Mutating an antibody against a DUF5678 protein

An arginine in a loop of the target offered an antibody both its backbone for hydrogen bonding and its long side chain for packing. That target was a DUF5678 domain-containing protein from the Patescibacteria group, and most of the remaining site lay on helices. All structures were computed, and effects on binding were estimated from the modelled interface rather than measured.

Target sequence: MTKYKKYFQEMRGANQEAFKQFRKIHDLFATDRVRYQDDFNREGQKIMEIIQEWEKRLCSRMEGGKNSVYSANLSEKFRNEIRSEFPKIDLVGVRLTFAA

Starting antibody Fv: VH: QVQLVQSGAEVKKPGSSVKVSCKASGYTNFFSPSSWVRQAPGQGLEYLGYILYHNGGANYNEKFKGRVTITADKSTSTAYMELSSLRSEDTAVYYCARPDRFSFFPNDLSVWGQGTMVTVSS VL: DVVMTQSPLSLPVTLGQPASISCRSSQSVVNSNGDILLNWFQQRPGQSPRRLIYKASNRDSGVPDRFSGSGSGTDFTLKISRVEAEDVGVYYCMQPLFIHSTFGQGTKLEIK

Computed backbone of the complex, before any changes:
């Protein structure tokens, strides 16, 4: 298991209830965006904050002060693990408009 | 630290199309959208749409549906906006924009390209 | 679409004096978590827009503390406590909550 995949599993393990709850609403949002949009954005914002904090820590450890290109590549791989599990995560925080 | 560099100015005839490029460098975040905004001379800012680098999914402002196509090339970290069936009212500066490093918020337009002037005249 | 309406559209100000710009949205820009998703941008002559304020009241990095944002729900204000020469430009409010982000018409700030 690669370093970024292991780190992703550590993040999920430390935040099990938040990720469990977001999984449920993420999958419901995929079936009915209108009905679940508000819940999706609410639970998704919690997940985004967790991801942001863990990504900052990941990059701070690796940079040691100098290797920004290395940490950018690792950050990208970490984010790809998230997208693989939560394909709709890019829609968190966006309110879809519907025809009247 | 993310920097966006756009392609150069273009002069086009009505009825033709234009394709503007936007290359990202620095702390590139493929998770975030790459958005496009335009500004006609002396006018305000108008949102066109965005693309997600990781899956090529695009979303467009309904006003431009059918005329605008936003694409991306992950291997070069470059987004493209193509506007077809050009009219004189499409004369504008076209900007790409996206979030900075570590931001996840959609439409967080914290980093902007330098702009590309597109002039449509007969 | 959410309409963002700014006033005034033209704002001549004497150096060192305060300036205030209003923005009203046609719909609430509060998200499901209670965050107020209203941004302010500055565009200096000949330059790309620069974000000044996000979430109604938070200054971006490097933005002087003479800039402040406030407001709720649908009514928002950008204030400059003491206008400096470098503040000349056009200011836009913008809502990033809805997928078709919309901007106000812009307020042109000029020195008298």
């Amino acid at each position: 298991m690669t370093k970024y995949k292991k780190y992703f599993q550590e993040m999920r393990g430390a935040n099990q209830e938040a990720f469990k709850q977001f999984r449920k609403i993420h999958d419901l949002f995929a079936t009915d965006r209108v009905r679940y949009q508000d819940d999706f954005n609410r639970e998704g914002q919690k997940i985004m904050e967790i991801i942001q904090e863990w990504e900052k820590r990941l990059c701070s450890r690796m940079e040691g002060g100098k290797n920004s290109v290395y940490s950018a590549n690792l950050s990208e791989k970490f984010r790809n693990e998230i997208r693989s599990e939560f394909p709709k995560i890019d829609l968190v925080g966006v309110r879809l408009t519907f025809a009247a | 630290q993310v920097q966006l560099v756009q392609s150069g100015a273009e002069v086009k005839k009505p009825g033709s199309s234009v394709k503007v490029s936007c290359k990202a460098s620095g702390y590139t975040n493929f998770f975030s959208p790459s958005s496009w905004v335009r500004q006609a001379p002396g006018q305000g800012l108008e949102y066109l749409g965005y693309i997600l680098y990781h899956n090529g999914g695009a979303n467009y402002n309904e006003k431009f549906k059918g005329r605008v196509t936003i694409t991306a090339d992950k291997s070069t970290s470059t987004a493209y906006m193509e506007l077809s069936s050009l009219r004189s009212e499409d004369t504008a500066v076209y900007y790409c924009a996206r979030p900075d490093r570590f931001s996840f918020f959609p439409n967080d337009l914290s980093v902007w390209g330098q702009g590309t002037m597109v002039t449509v005249s007969s | 679409d959410v309409v963002m309406t700014q006033s005034p559209l033209s704002l001549p100000v004497t150096l060192g004096q305060p300036a205030s710009i209003s923005c009203r949205s046609s719909q609430s820009v509060v998200n499901s978590n209670g965050d107020i998703l209203l941004n302010w941008f500055q565009q200096r002559p000949g330059q790309s827009p620069r974000r000044l304020i996000y979430k109604a009241s938070n200054r971006d990095s490097g933005v002087p503390d003479r800039f402040s944002g406030s407001g709720s729900g649908t009514d928002f204000t950008l204030k400059i406590s003491r206008v400096e020469a470098e503040d000349v430009g056009v200011y836009y409010c913008m809502q990033p909550l809805f997928i078709h982000s919309t901007f106000g018409q812009g307020t042109k700030l000029e020195i008298k």

HC and LC mark the antibody's heavy and light chains, each numbered sequentially; residues with neither label belong to the target. At the start, LC Leu97 and LC Ile99 in CDR-L3 paired with the backbone of that arginine, Arg95. CDR-H3 rested against helical residues including Met48, Ile51 and Cys59, while CDR-H1 and CDR-H2 met a charged patch of Glu76, Arg79, Arg83 and Asp90.

The first mutant, HC p.Ser103Asp + HC p.Phe104Trp + LC p.Ile99Trp, was predicted to impair binding relative to the start. HC Phe104 had rested on Met48, Ile51 and Arg79, and LC Ile99 on Val94 and Leu96, while HC Ser103 made little contact. The mutant could not be placed reliably, leaving the cause unclear.

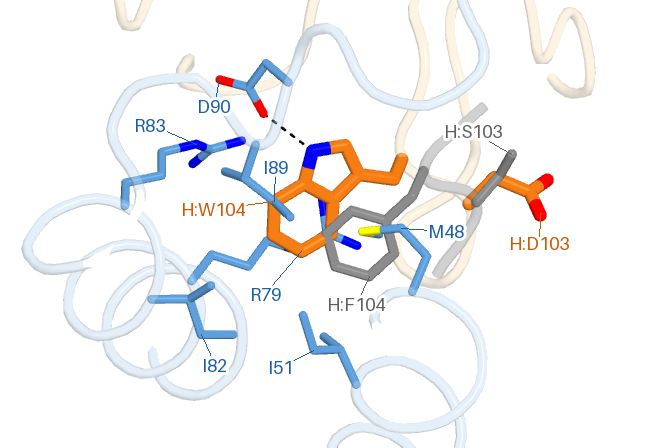
HC p.Ser103Asp + HC p.Phe104Trp near Met48, Ile51 and Arg79, with old side chains gray, new ones orange and target residues blue. The close-ups each come from a single predicted structure, whose polar contacts are dashed; the text counts only contacts that most of the models share.

HC p.Phe30Thr + HC p.Leu52Asn + LC p.Ile99Leu left predicted binding about level, so the start remained the current lead. HC Thr30 only grazed Glu76, where phenylalanine had packed, and HC Asn52 traded packing on Asp90 for a hydrogen bond. LC Leu99 preserved the loop contacts, and HC Phe105 gained Met48 and Val92. These changes may have cancelled out.

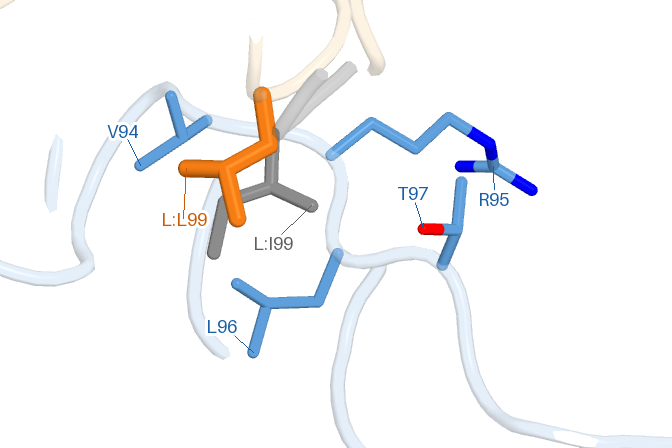
LC p.Ile99Leu beside Val94, Arg95 and Leu96.

HC p.Asn29Ile + HC p.Pro106Val brought a large predicted gain and became the current lead. HC Ile29 gave up asparagine's hold on Arg79, HC Val106 touched Val94 more lightly than proline had, and HC Phe102 lost its backbone hydrogen bond to Gln52. A salt bridge appeared between framework residue HC Lys74 and Glu76. The loops may have settled differently, but the contacts explained so large a gain poorly.

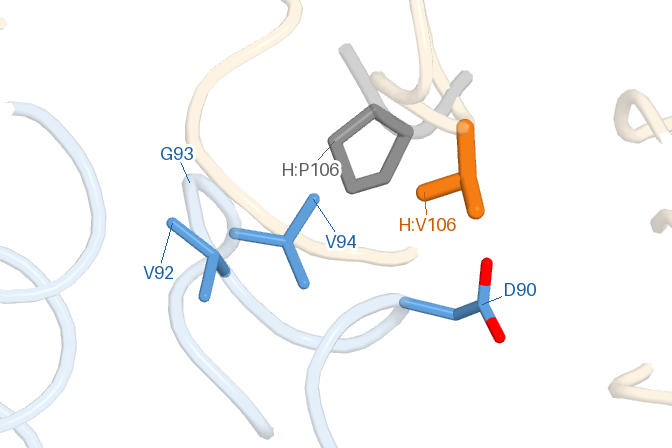
HC p.Pro106Val near Asp90 and Val94.

HC p.Phe30Asn + HC p.Phe31Lys, in CDR-H1, was expected to hurt. The rings had together covered Ser75, Glu76 and Arg79, whereas their replacements kept packing only between HC Lys31 and Glu76. The backbone bond to Arg83 survived, but the HC Lys74 salt bridge did not. Reduced coverage of this helix plausibly contributed.

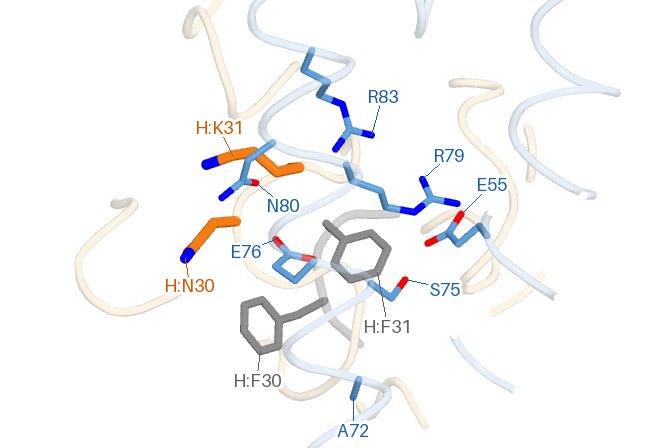
HC p.Phe30Asn + HC p.Phe31Lys along Ser75, Glu76 and Arg79.

LC p.Leu97Val produced a large predicted loss. Leucine had lain against Arg95 while bonding to its backbone, and with valine no dependable complex emerged. A shorter side chain that branches next to the backbone may have supported this pairing poorly.

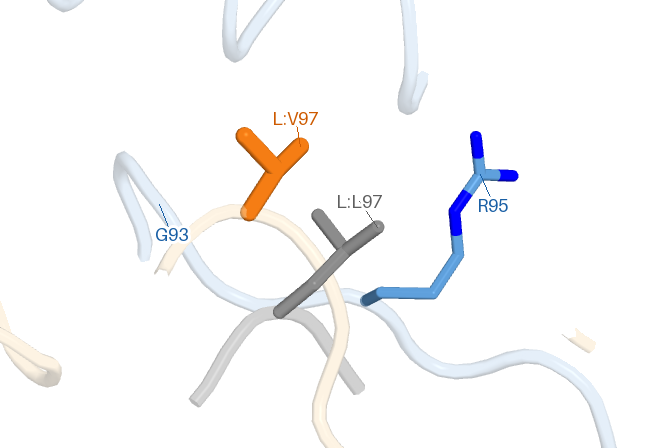
LC p.Leu97Val beside Gly93 and Arg95.

HC p.Phe104Trp alone was predicted to improve binding and was carried forward. Tryptophan kept phenylalanine's contacts with Met48, Ile51, Arg79, Ile82 and Ile89, reached Arg83 and hydrogen-bonded to Glu55, although HC Phe31 lost its backbone bond to Arg83. The larger ring, with its NH donor, seemed to suit a hydrophobic pocket with a charged rim. In the first mutant, the accompanying mutations or the different background may have masked this benefit.

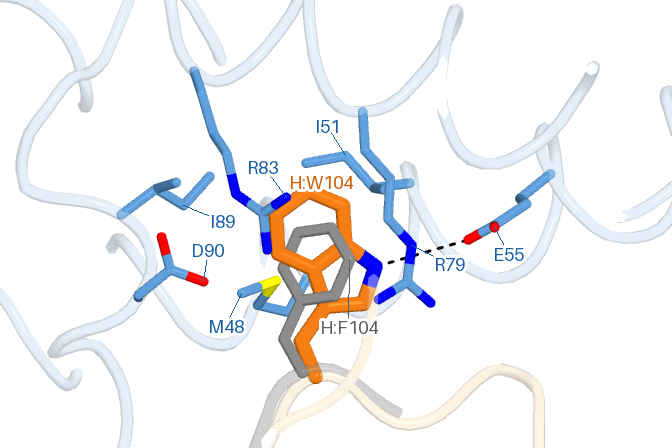
HC p.Phe104Trp among Met48, Ile51, Glu55 and Arg83.

LC p.Leu97Thr was expected to hurt badly. Threonine retained the backbone pairing with Arg95 but lost the packing, and CDR-L1 dropped hydrogen bonds to Asp38 and Arg42. Like valine, threonine is short and beta-branched, suggesting that leucine's reach and shape mattered.

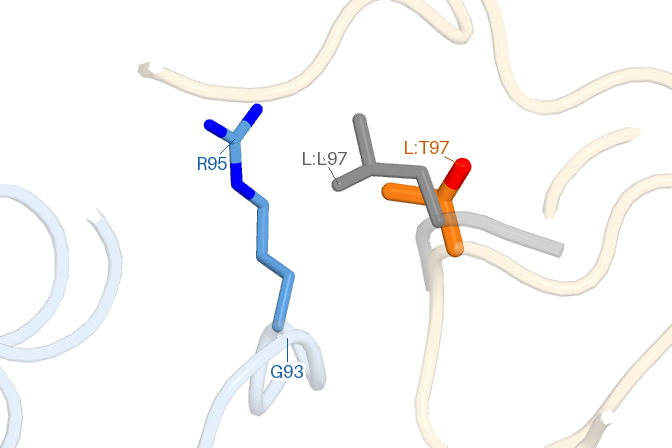
LC p.Leu97Thr beside Gly93 and Arg95.

HC p.Leu52Ser + LC p.Phe98Tyr gave a predicted loss. In CDR-H2, serine replaced packing on Asp90 with a hydrogen bond, while HC His54 lost its own bond to that residue. LC Tyr98 lay on Arg95 as phenylalanine had. New CDR-H1 contacts with Ala72 and Arg83 apparently did not compensate, though neither mutation was tested alone.

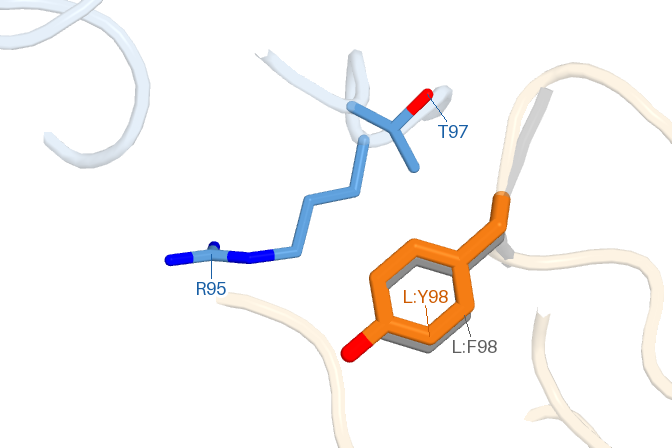
LC p.Phe98Tyr next to Arg95 and Thr97.

With HC p.Phe31His + LC p.Ile99Trp, predicted binding hardly moved, and the current lead stayed. Histidine kept Ser75 and Arg79, exchanged Ala72 for Glu76 and shifted its backbone bond from Arg79 to Arg83. LC Trp99 maintained the Arg95 pairing and Leu96 contact, though LC Ser32 let go of Asp38. Both mutated positions appeared fairly tolerant.

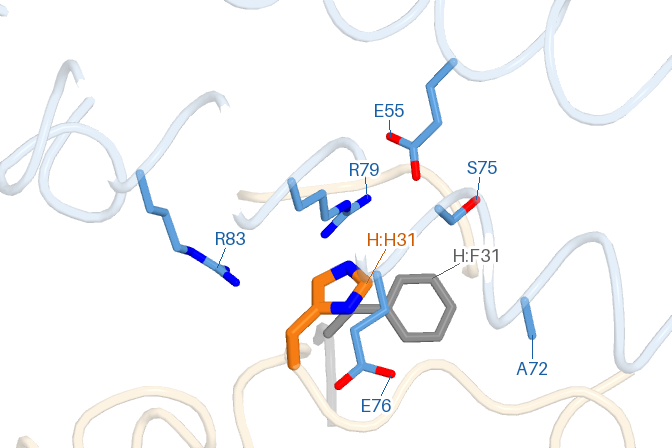
HC p.Phe31His near Ser75, Glu76, Arg79 and Arg83.

HC p.Ser103Trp + LC p.Val30Ser was predicted to impair binding severely. HC Ser103 had only brushed Gln52 and Arg79, and LC Val30 had no lasting target contact. No trustworthy arrangement was found for the mutant, so crowding by tryptophan or lost support within CDR-L1 remained guesses.

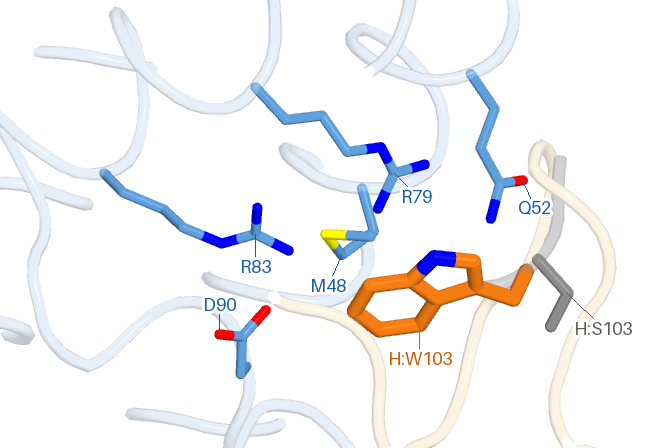
HC p.Ser103Trp near Gln52 and Arg79.

HC p.Trp104Phe + HC p.Phe105Arg led to a steep predicted loss. Restoring phenylalanine removed the Glu55 hydrogen bond and the packing on Ile82 and Arg83. HC Phe105 had covered Gly93 and Val94, but arginine merely skimmed Gln45 and Met48. Besides undoing an earlier gain, the mutant probably put charge where a nonpolar ring fitted better.

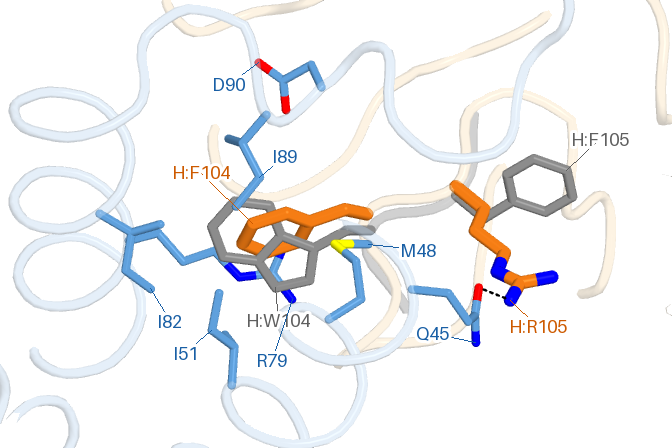
HC p.Trp104Phe + HC p.Phe105Arg among Gln45, Met48, Ile51 and Ile82.

HC p.Phe102Ile + HC p.Asn107Asp + LC p.Asn33Gln was expected to hurt greatly. In the current lead, HC Phe102 spread across Glu55, Lys56 and Cys59, HC Asn107 grazed Val94, and LC Asn33 bonded to the Arg42 backbone. The mutant's placement was too uncertain to show which change mattered.

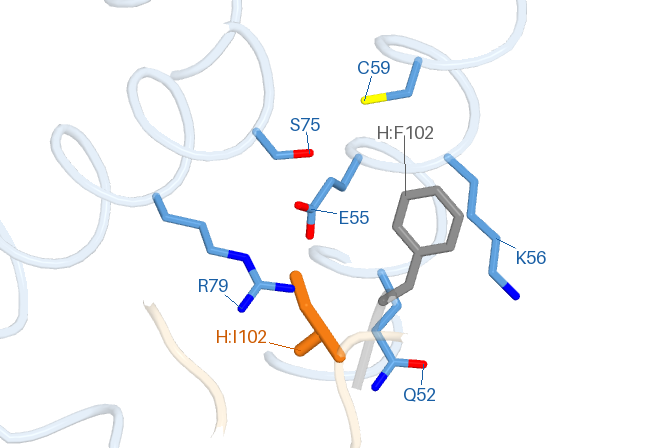
HC p.Phe102Ile overlaid on the current lead's pose, near Glu55, Lys56 and Cys59.

LC p.Asn33Gln by itself caused a large predicted loss. Glutamine still touched Arg42 and Gln45 but missed the hydrogen bond to the Arg42 backbone, and neighbouring LC Ser32 lost its bond to Asp38. An extra methylene likely carried the same amide out of position, which may also have harmed the preceding mutant.

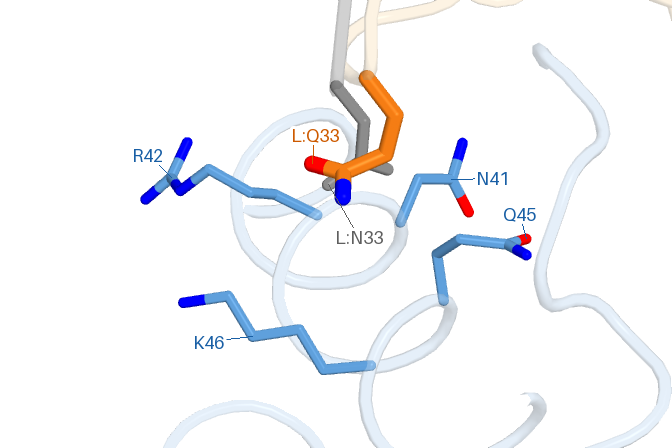
LC p.Asn33Gln beside Arg42 and Gln45.

HC p.Phe31Glu + HC p.His54Tyr was predicted to be roughly neutral and was not kept. Glutamate shed the ring's packing on Ala72, Ser75 and Arg79, making only a backbone bond to Arg83. Tyrosine leaned on Arg83 without histidine's hydrogen bonds to Arg83 and Asp90. CDR-H3 also lost bonds to Ser71 and Glu55. The contacts did not explain why this cost so little.

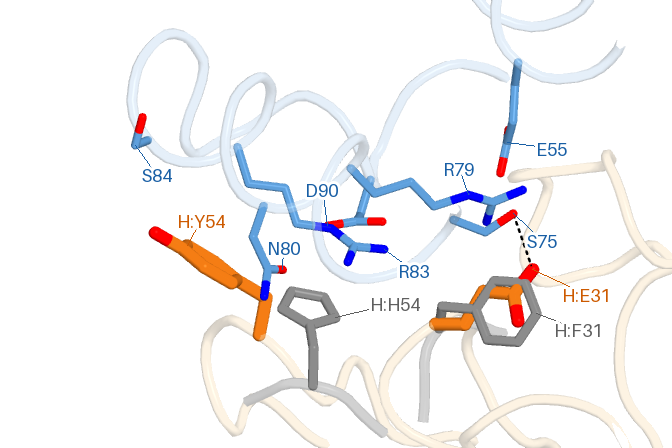
HC p.Phe31Glu + HC p.His54Tyr around Arg79, Arg83 and Asp90.

HC p.Gly26Ser + HC p.Phe102Glu was predicted to impair binding sharply. HC Gly26 had scarcely reached Ser68, whereas HC Phe102 had covered Glu55, Lys56 and Cys59. The mutant gave no reliable complex to inspect, but losing that ring and placing a negative charge near Glu55 was a plausible cause.

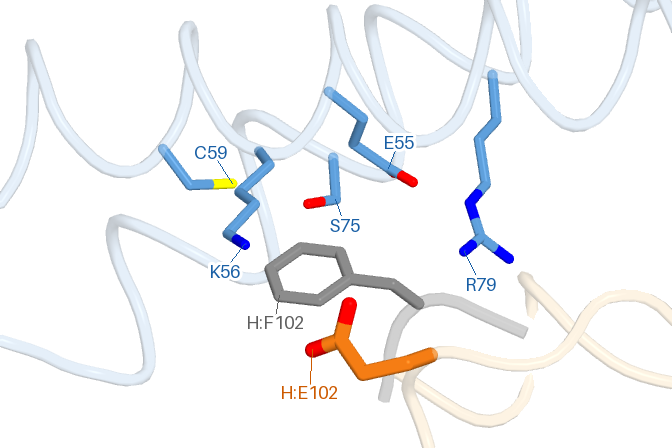
HC p.Phe102Glu near Glu55, Lys56 and Cys59.

HC p.Phe31Lys + HC p.His54Glu + LC p.Phe98Tyr was expected to help and became the current lead. In place of phenylalanine's contacts, HC Lys31 lay against Glu76, hydrogen-bonded to Asn80 and used its backbone to bond with Glu76 and Arg83. HC Glu54 withdrew from Arg83 and Asp90, while LC Tyr98 added Thr97. Elsewhere, HC Ile29 reached Arg79, HC Tyr53 met Arg83 and the HC Phe30 backbone bonded to Glu76, although HC Arg101 lost Ser71. Both the lysine and LC Tyr98 had appeared in poorer mutants, so the benefit seemed to depend on context.

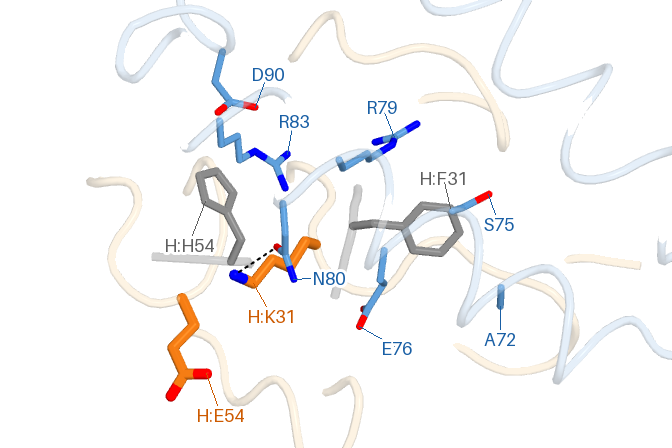
HC p.Phe31Lys + HC p.His54Glu around Glu76, Asn80 and Arg83.

That mutant was the best overall, with a confidently modelled interface and a large predicted gain over the start. It carried HC p.Asn29Ile + HC p.Phe31Lys + HC p.His54Glu + HC p.Phe104Trp + HC p.Pro106Val + LC p.Phe98Tyr.

Final antibody Fv: VH: QVQLVQSGAEVKKPGSSVKVSCKASGYTIFKSPSSWVRQAPGQGLEYLGYILYENGGANYNEKFKGRVTITADKSTSTAYMELSSLRSEDTAVYYCARPDRFSWFVNDLSVWGQGTMVTVSS VL: DVVMTQSPLSLPVTLGQPASISCRSSQSVVNSNGDILLNWFQQRPGQSPRRLIYKASNRDSGVPDRFSGSGSGTDFTLKISRVEAEDVGVYYCMQPLYIHSTFGQGTKLEIK

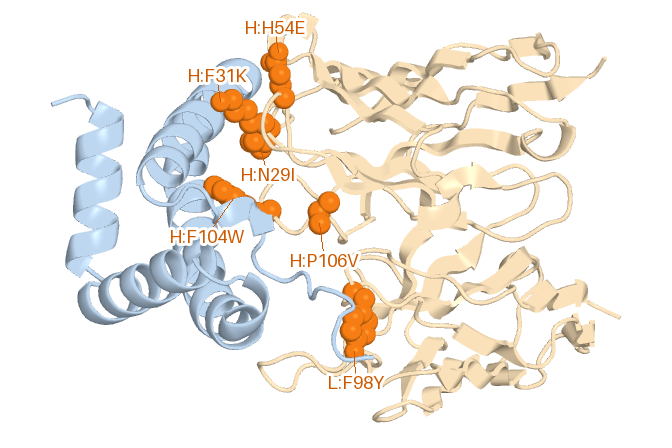
The final complex, with the target pale blue, the antibody pale orange and side chains that differ from the start as orange spheres.

Against this target, the predictions favored an aromatic CDR-H3, with HC Trp104 in the pocket around Met48, Ile51, Ile82 and Ile89, HC Phe102 over Cys59 and HC Phe105 by Gly93, alongside HC Arg101 paired with Glu63. They also favored keeping LC Leu97 against Arg95 and the short amide of LC Asn33 at the Arg42 backbone. HC Ile29 and HC Val106 helped as a pair, while HC position 31 and LC position 99, both bonding through their backbones, accepted varied side chains.

The clearest things to avoid were short, beta-branched residues at LC position 97 and a longer amide at LC position 33. Removing the ring from HC Phe102 or HC Phe105, or adding bulk or charge at HC Ser103, also went with predicted losses, though these were only tested alongside other mutations.